# Minibinder design against a Bacillaceae general stress protein

The target was a general stress protein from Bacillaceae, and the sequence used may represent a single domain of it.

Target sequence: MKMESINELTSQEDWQNVWKRSMDSPILVYKHSTSCLISARAFKQLKTFQKSGEDEIDCYMVKVIENRRVSNEIAKDTNISHKSPQILLIDKQQVVWNTSHWKITEKRIRKEVR

The binding site combined helical and loop residues of the target. Leu37, Ile38, Arg41 and Arg108 lay in helices, while Trp102, Lys103 and Thr105 lay in a loop, giving a surface of hydrophobic side chains and positive charges. The binder was a 74-residue minibinder that faced this site with helices 1 and 3.

Starting binder sequence: SLALERKARQYIKELRGLIKEAKKESGGNKEVEKLLREIRELIRELKKDPSLLKKVAKKADKIVDKVRDTIDNQ

Folding the sequences together gives this model.
């Protein structure tokens, strides 16, 4: 099992491409704040989930301060109020699950992704 | 330093928010209350010495995992 990096969304075009791609397969989108300790904990949980490798799902992240325009567009397109940290499971352009802050855990992510 | 004190204060605020949510979700669960007391002790330590931020955060992270697991399994 090899660790994969989480793909970073740095433009609105990046986001729109993956939003469209969710019509083909589910995606995880993670909103991260680089200066927040709860975000550091949440990011560790996501990386641990990804390392297990049993669930093949594309993972994307946005740094909410550095790429605020992208973060705002995600909230607009999904109709899910912005939180940071926040994780969204998107299938066919619908958010089928989301959670935030200290509720972001490897176990919850795995349960929802299956 | 002043930056470290600010980060410690912000982390304390995050932990206090977590304690409030956990008390509400646990409904008086004694295991959760014990774990939350441990987090409060770490907050006291961090208030006294902001330089302990990394050590406190590492310890608190493990306790937070246990709190989340206990609540989710009750």
């Amino acid at each position: 099992m090899k660790m994969e990096s989480i793909n970073e969304l740095t433009s609105q075009e990046d986001w729109q491409n993956v939003w469209k791609r969710s019509m083909d397969s589910p995606i995880l989108v993670y909103k991260h704040s680089t200066s927040c300790l709860i975000s550091a904990r949440a990011f560790k949980q996501l990386k641990t989930f990804q390392k297990s490798g049993e669930d093949e799902i594309d993972c994307y992240m946005v740094k909410v301060i550095e790429n605020r325009r992208v973060s705002n567009e995600i909230a607009k397109d999904t109709n899910i109020s912005h939180k940071s940290p926040q994780i969204l499971l998107i299938d066919k352009q619908q958010v089928v699950w989301n959670t935030s802050h200290w509720k972001i855990t490897e176990k919850r992510i795995r349960k929802e992704v299956r | 330093s002043l930056a470290l004190e600010r980060k410690a204060r912000q982390y304390i605020k995050e932990l206090r928010g977590l304690i409030k949510e956990a008390k509400k979700e646990s409904g008086g669960n004694k295991e959760v209350e014990k774990l939350l007391r441990e987090i409060r002790e770490l907050i006291r330590e961090l208030k006294k010495d902001p330089s302990l931020l990394k050590k406190v955060a590492k310890k608190a992270d493990k306790i937070v995992d246990k709190v989340r697991d206990t609540i989710d399994n009750q």

Nothing here rests on a binding measurement; all structures and effects were computed. Each trial mutated the baseline, meaning the best design up to that point, and was compared with it.

## Trial 1: R68K

Swapped into the baseline, R68K was predicted to impair binding severely. The binder's Arg68, in helix 3, had rested against the target's Trp102 and Thr105, with its positive charge close to that of the target's Arg108. With lysine, the binder could not be placed reliably on the target, so there were no new contacts to interpret. Lysine keeps the charge but lacks arginine's flat guanidinium group, so it may have retained the repulsion while fitting the tryptophan less well.

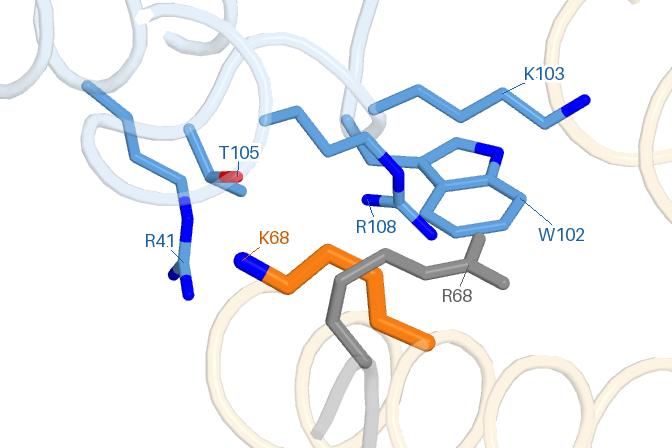
Close-up of R68K near the target's Arg41, Trp102, Lys103, Thr105 and Arg108, with the old side chain in gray, the new one in orange and target residues in blue. Only one of the repeated predictions is pictured each time, with dashes for its possible hydrogen bonds; the description keeps to bonds found in a majority of the models.

## Trial 2: D72S

The binder carrying D72S fell far short of the baseline in predicted binding. Asp72, in binder helix 3, had formed a salt bridge with the target's Arg108, and the serine variant yielded no dependable model of the complex. Serine is short and neutral and cannot replace that charge pairing, which suggested that the bridge helped anchor this end of the helix. Asp72 was kept.

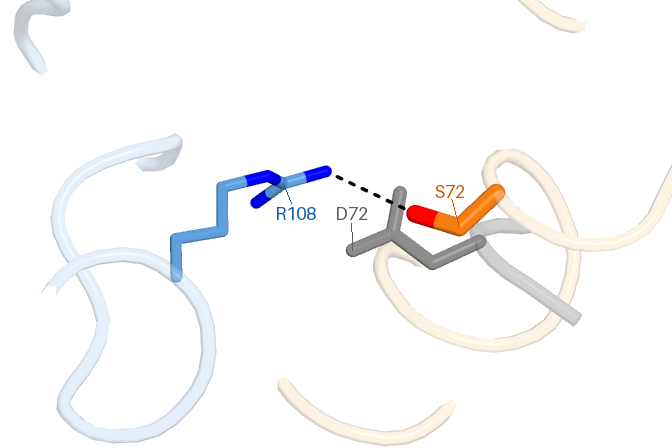
Close-up of D72S with the target's Arg108.

## Trial 3: R68V

The R68V variant showed better predicted binding. Valine maintained the contacts with the target's Trp102 and Thr105 while removing the positive charge beside its Arg108. A compact, neutral side chain plausibly suited this spot better than either arginine or lysine.

Elsewhere, the binder's Tyr11 gained contact with the target's Ile38, while the binder's Glu14 lost a hydrogen bond to the backbone of that residue. Ala22 and Val67 of the binder also eased away from Trp102. R68V was carried forward.

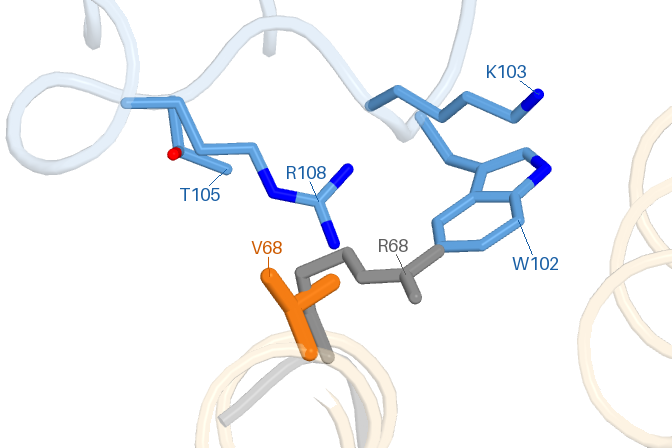
Close-up of R68V with the target's Trp102, Lys103, Thr105 and Arg108.

## Trial 4: E25H

Modelling indicated that E25H greatly weakened the interface. Glu25, in binder helix 1, had made a salt bridge with the target's Lys103, whereas histidine found no lasting partner. The binder also lost the contact from Tyr11 to the target's Ile38 and a backbone hydrogen bond between Asp61 and the target's Arg41. Histidine is mostly uncharged at neutral pH, so it was probably a poor substitute for an acid facing this basic patch. Glu25 stayed.

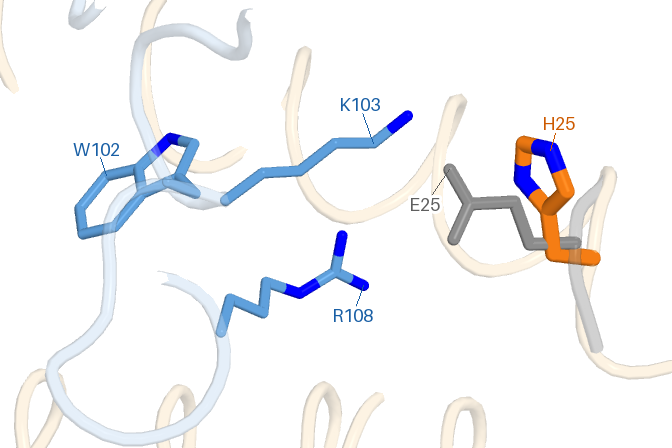
Close-up of E25H with the target's Trp102, Lys103 and Arg108.

## Trial 5: Y11W

In the predictions, Y11W looked like a worse binder than the baseline. Tyr11, in binder helix 1, had touched both Leu37 and Ile38 of the target, but tryptophan reached only Leu37. In helix 3, the binder's Leu53 lost contact with Leu37, and its Asp61 no longer lay against the target's Arg41. The indole ring, larger and lacking tyrosine's hydroxyl, may have altered how both helices sat on the target. The mutation was dropped.

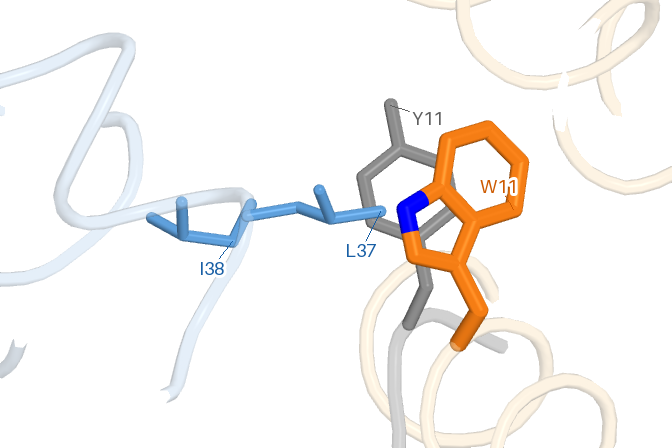
Close-up of Y11W with the target's Leu37 and Ile38.

## Trial 6: L18F

The L18F mutant was expected to bind less avidly than the baseline. Both leucine and phenylalanine at this helix 1 position met the target's Trp102. With phenylalanine, the binder's Leu15 also reached the tryptophan, but its Glu21 and Val68 lost their packing against it, and its Tyr11 separated from the target's Ile38. Aromatic rings often pair well, yet here the extra bulk seemed to displace other side chains sharing Trp102. Leu18 remained in the baseline.

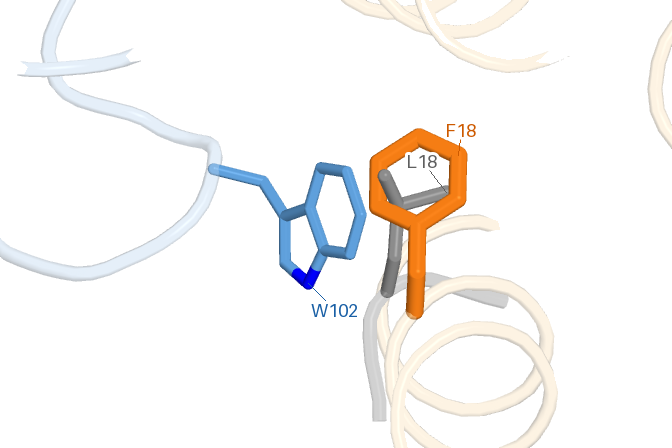
Close-up of L18F with the target's Trp102.

## Trial 7: A22I

Introduced into the baseline, A22I did not appreciably alter predicted binding. Ala22, in binder helix 1, had only grazed the target's Trp102. Isoleucine made fuller contact, and the binder's Glu25 and Ile71 also settled against the ring. However, the binder's Tyr11 and Glu14 both lost the target's Ile38, and its Glu21 lost a salt bridge with the target's Lys103. The gains and losses appeared to cancel, and alanine was retained.

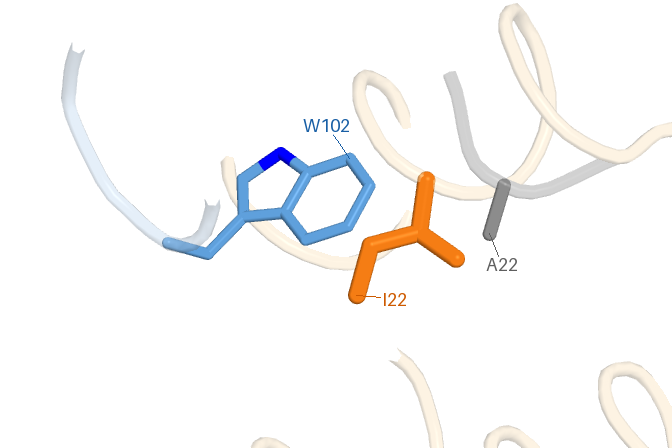
Close-up of A22I with the target's Trp102.

## Trial 8: Y11F

The binder with Y11F underperformed the baseline in modelled binding. Like tryptophan, phenylalanine kept contact with the target's Leu37 but not its Ile38. The binder's Asp61 also lost its packing and backbone hydrogen bond with the target's Arg41. Since a smaller and a larger ring both fared worse, excess bulk could not be the whole explanation. Tyrosine's particular shape or its hydroxyl probably mattered, although no hydrogen bond from it to the target was seen. Tyr11 was kept.

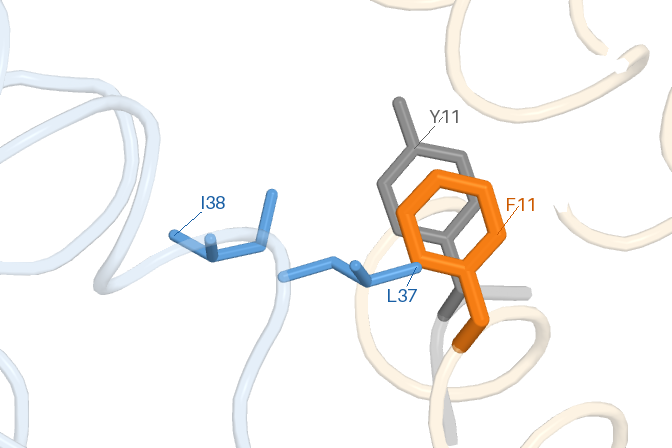
Close-up of Y11F with the target's Leu37 and Ile38.

## Trial 9: D61N

The D61N variant showed improved binding in the predictions. Asp61, in binder helix 3, had engaged the target's Arg41 through a salt bridge, a backbone hydrogen bond and packing. Asparagine, similar in size but neutral, kept only the packing, and the binder's Val64 loosened from Arg41 as well. These contacts did not explain the gain, which was a reminder that removing a salt bridge does not always carry a cost. D61N joined the baseline.

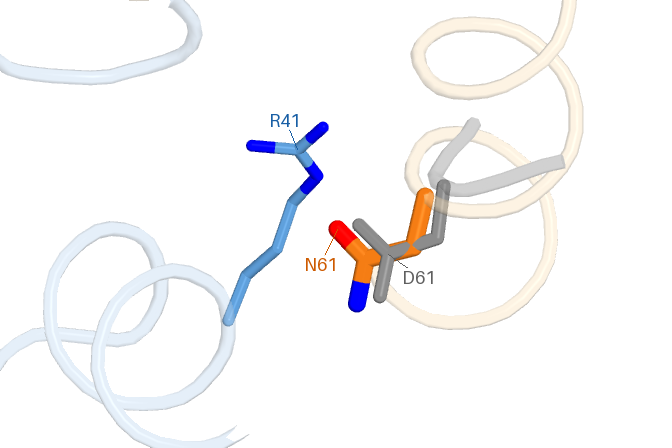
Close-up of D61N with the target's Arg41.

## Trial 10: K7H/E14K

According to the model, K7H/E14K weakened the interface drastically. Both positions lay in binder helix 1. Residue 7 had no persistent contact with the target as either lysine or histidine. Lys14 lay against the target's Ile38 as Glu14 had, and the binder's Val64 regained contact with the target's Arg41.

The contacts offered no clear cause. Reversing a negative charge near a basic site could have been unfavorable, but the effects of the two mutations could not be separated. Neither was carried forward.

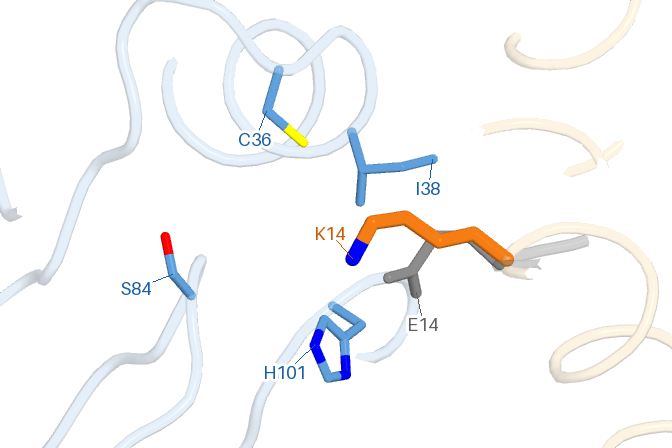
Close-up of E14K with the target's Cys36, Ile38, Ser84 and His101.

## Trial 11: V64M

The V64M variant looked like a better binder than the baseline when modelled. Val64, in binder helix 3, had only brushed the target's Arg41 and Trp102. Methionine made firm contact with both and also reached the target's Ile38. Its long, flexible, nonpolar side chain probably filled the space between the helical and loop parts of the site. The binder's Val68 gained contact with the target's Arg108, while its Glu25 lost a salt bridge to that arginine. V64M was adopted.

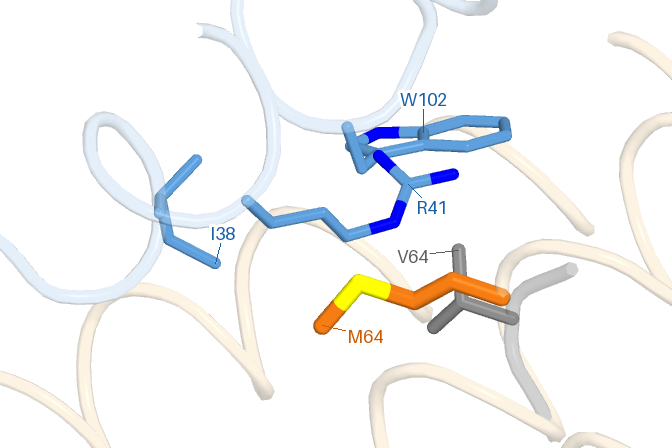
Close-up of V64M with the target's Ile38, Arg41 and Trp102.

## Trial 12: V68I

The V68I mutant was expected to bind far less avidly than the baseline. Isoleucine still touched the target's Trp102 and Thr105 but lost valine's contact with Arg108. The binder's Met64 came away from the target's Ile38 and Trp102, and its Ala22 also left Trp102. A restored salt bridge from the binder's Glu25 to Arg108 did not make up the difference. One extra methylene group seemed enough to disturb the surrounding fit, so Val68 stayed.

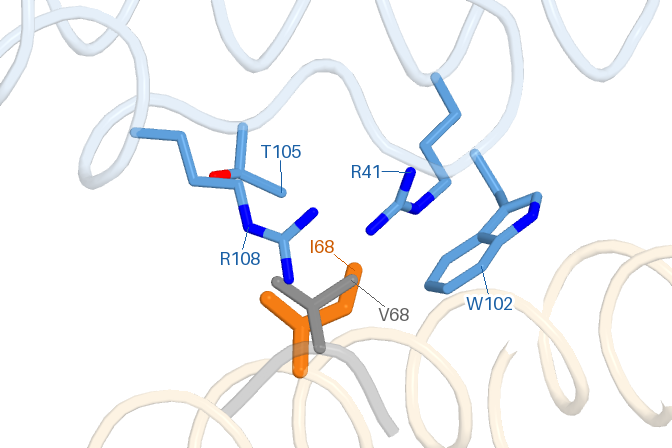
Close-up of V68I with the target's Arg41, Trp102, Thr105 and Arg108.

## Trial 13: D65N

Placed in the baseline, D65N left predicted binding about the same. Asp65, in binder helix 3, had formed a salt bridge with the target's Arg41, and asparagine replaced it with a hydrogen bond to the same residue. A neutral polar partner apparently served about as well as a charged one here. With no clear gain, Asp65 was retained.

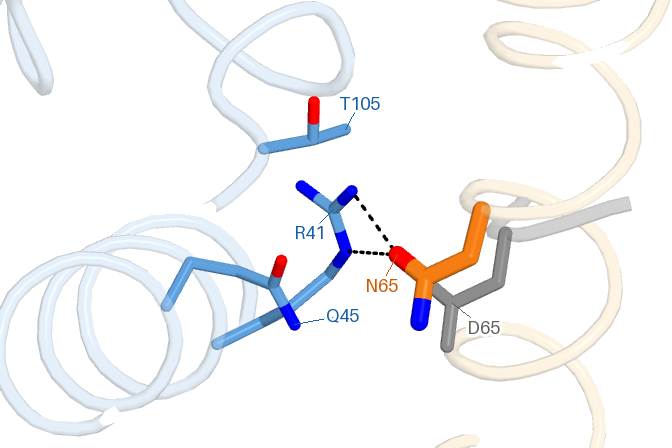
Close-up of D65N with the target's Arg41, Gln45 and Thr105.

## Trial 14: V68H

The binder carrying V68H trailed the baseline by a wide margin in predicted binding. Valine had nestled against the target's Trp102, Thr105 and Arg108, but with histidine no trustworthy binding arrangement emerged. Arginine, lysine, isoleucine and histidine are all larger than valine, and the results together suggested a confined spot best served by a small nonpolar residue. The baseline was unchanged.

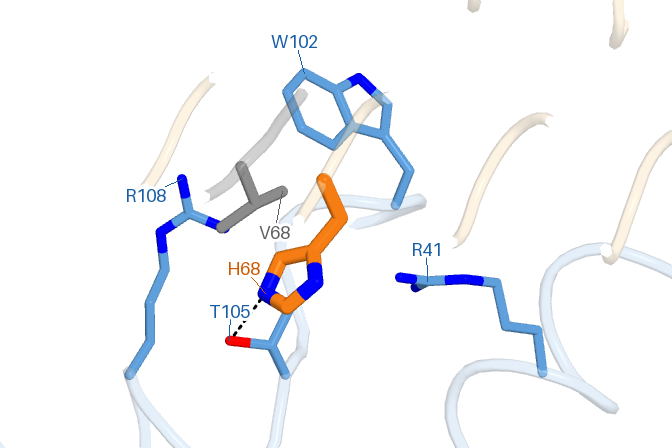
Close-up of V68H with the target's Arg41, Trp102, Thr105 and Arg108.

## Trial 15: E14M

The E14M variant showed much poorer predicted binding. Methionine kept the helix 1 contact that Glu14 had made with the target's Ile38 and added one with its Cys36. The binder's Ala57 also reached the target's Leu37, and its Glu25 regained the salt bridge with the target's Arg108.

The added contacts did not account for the decline. Both this variant and K7H/E14K removed the carboxylate at position 14, so its charge or hydrogen-bonding ability may have mattered. Glu14 was kept.

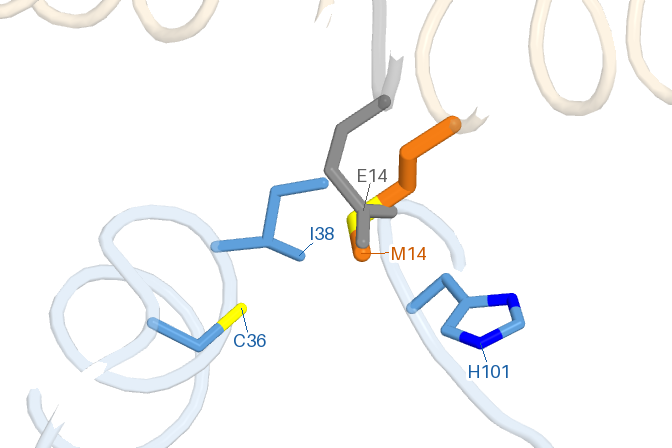
Close-up of E14M with the target's Cys36, Ile38 and His101.

## Trial 16: G17A/L18V

The model indicated that G17A/L18V strengthened the interface. Residue 17, in binder helix 1, had no sustained target contact before or after, while Val18 met the target's Trp102 as Leu18 had. The binder's Asn61 gained a backbone hydrogen bond with the target's Arg41, and its Asp65 gained a hydrogen bond with the target's Gln45. Its Tyr11 lost contact with the target's Ile38.

Alanine generally stabilizes a helix relative to glycine, and the smaller valine may have eased crowding around Trp102, consistent with the L18F result. Neither mutation was tested alone, so the credit could not be divided. Both were carried forward.

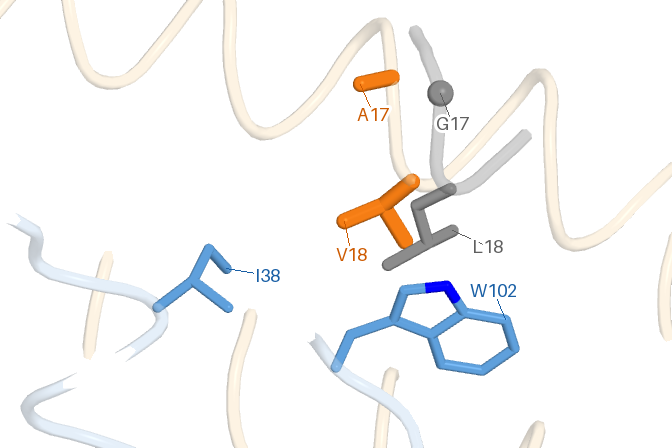
Close-up of G17A/L18V with the target's Ile38 and Trp102.

## Final design

The best design overall carried G17A/L18V/D61N/V64M/R68V. It was predicted to bind far better than the starting binder, and its interface was modelled with confidence.

Final binder sequence: SLALERKARQYIKELRAVIKEAKKESGGNKEVEKLLREIRELIRELKKDPSLLKKVAKKANKIMDKVVDTIDNQ

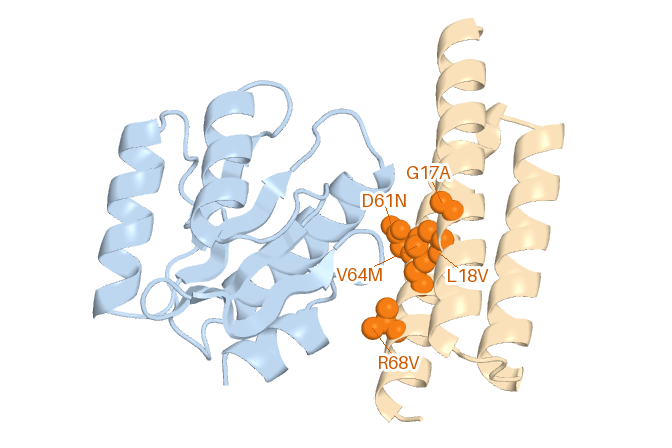
The whole final complex, with the target in pale blue, the binder in pale orange and side chains that differ from the start as orange spheres.

## What the predictions favored

The target's Trp102 was the hub of the modelled interface, surrounded by the binder's Val18, Glu21, Ala22, Met64, Val67 and Val68, with Glu21 also hydrogen bonding to it. The predictions favored a long, flexible hydrophobe at position 64 and a compact one at 68. Valine at 18 was favored together with alanine at 17, while position 22 tolerated alanine or isoleucine.

At the target's Leu37 and Ile38, the preferred binder residues were tyrosine at 11 and glutamate at 14, with Leu53 adding contact to Leu37. Acids were favored at binder positions 25 and 72, opposite the target's Lys103 and Arg108, and the final binder's Asp69 also paired with the target's Lys107. The target's Arg41 was less demanding about charge: asparagine was preferred at binder position 61, and either aspartate or asparagine served at 65.

The predictions argued against larger or positively charged side chains in place of the binder's Val68, phenylalanine at 18, other aromatic rings at 11, and giving up the acids at 14, 25 or 72.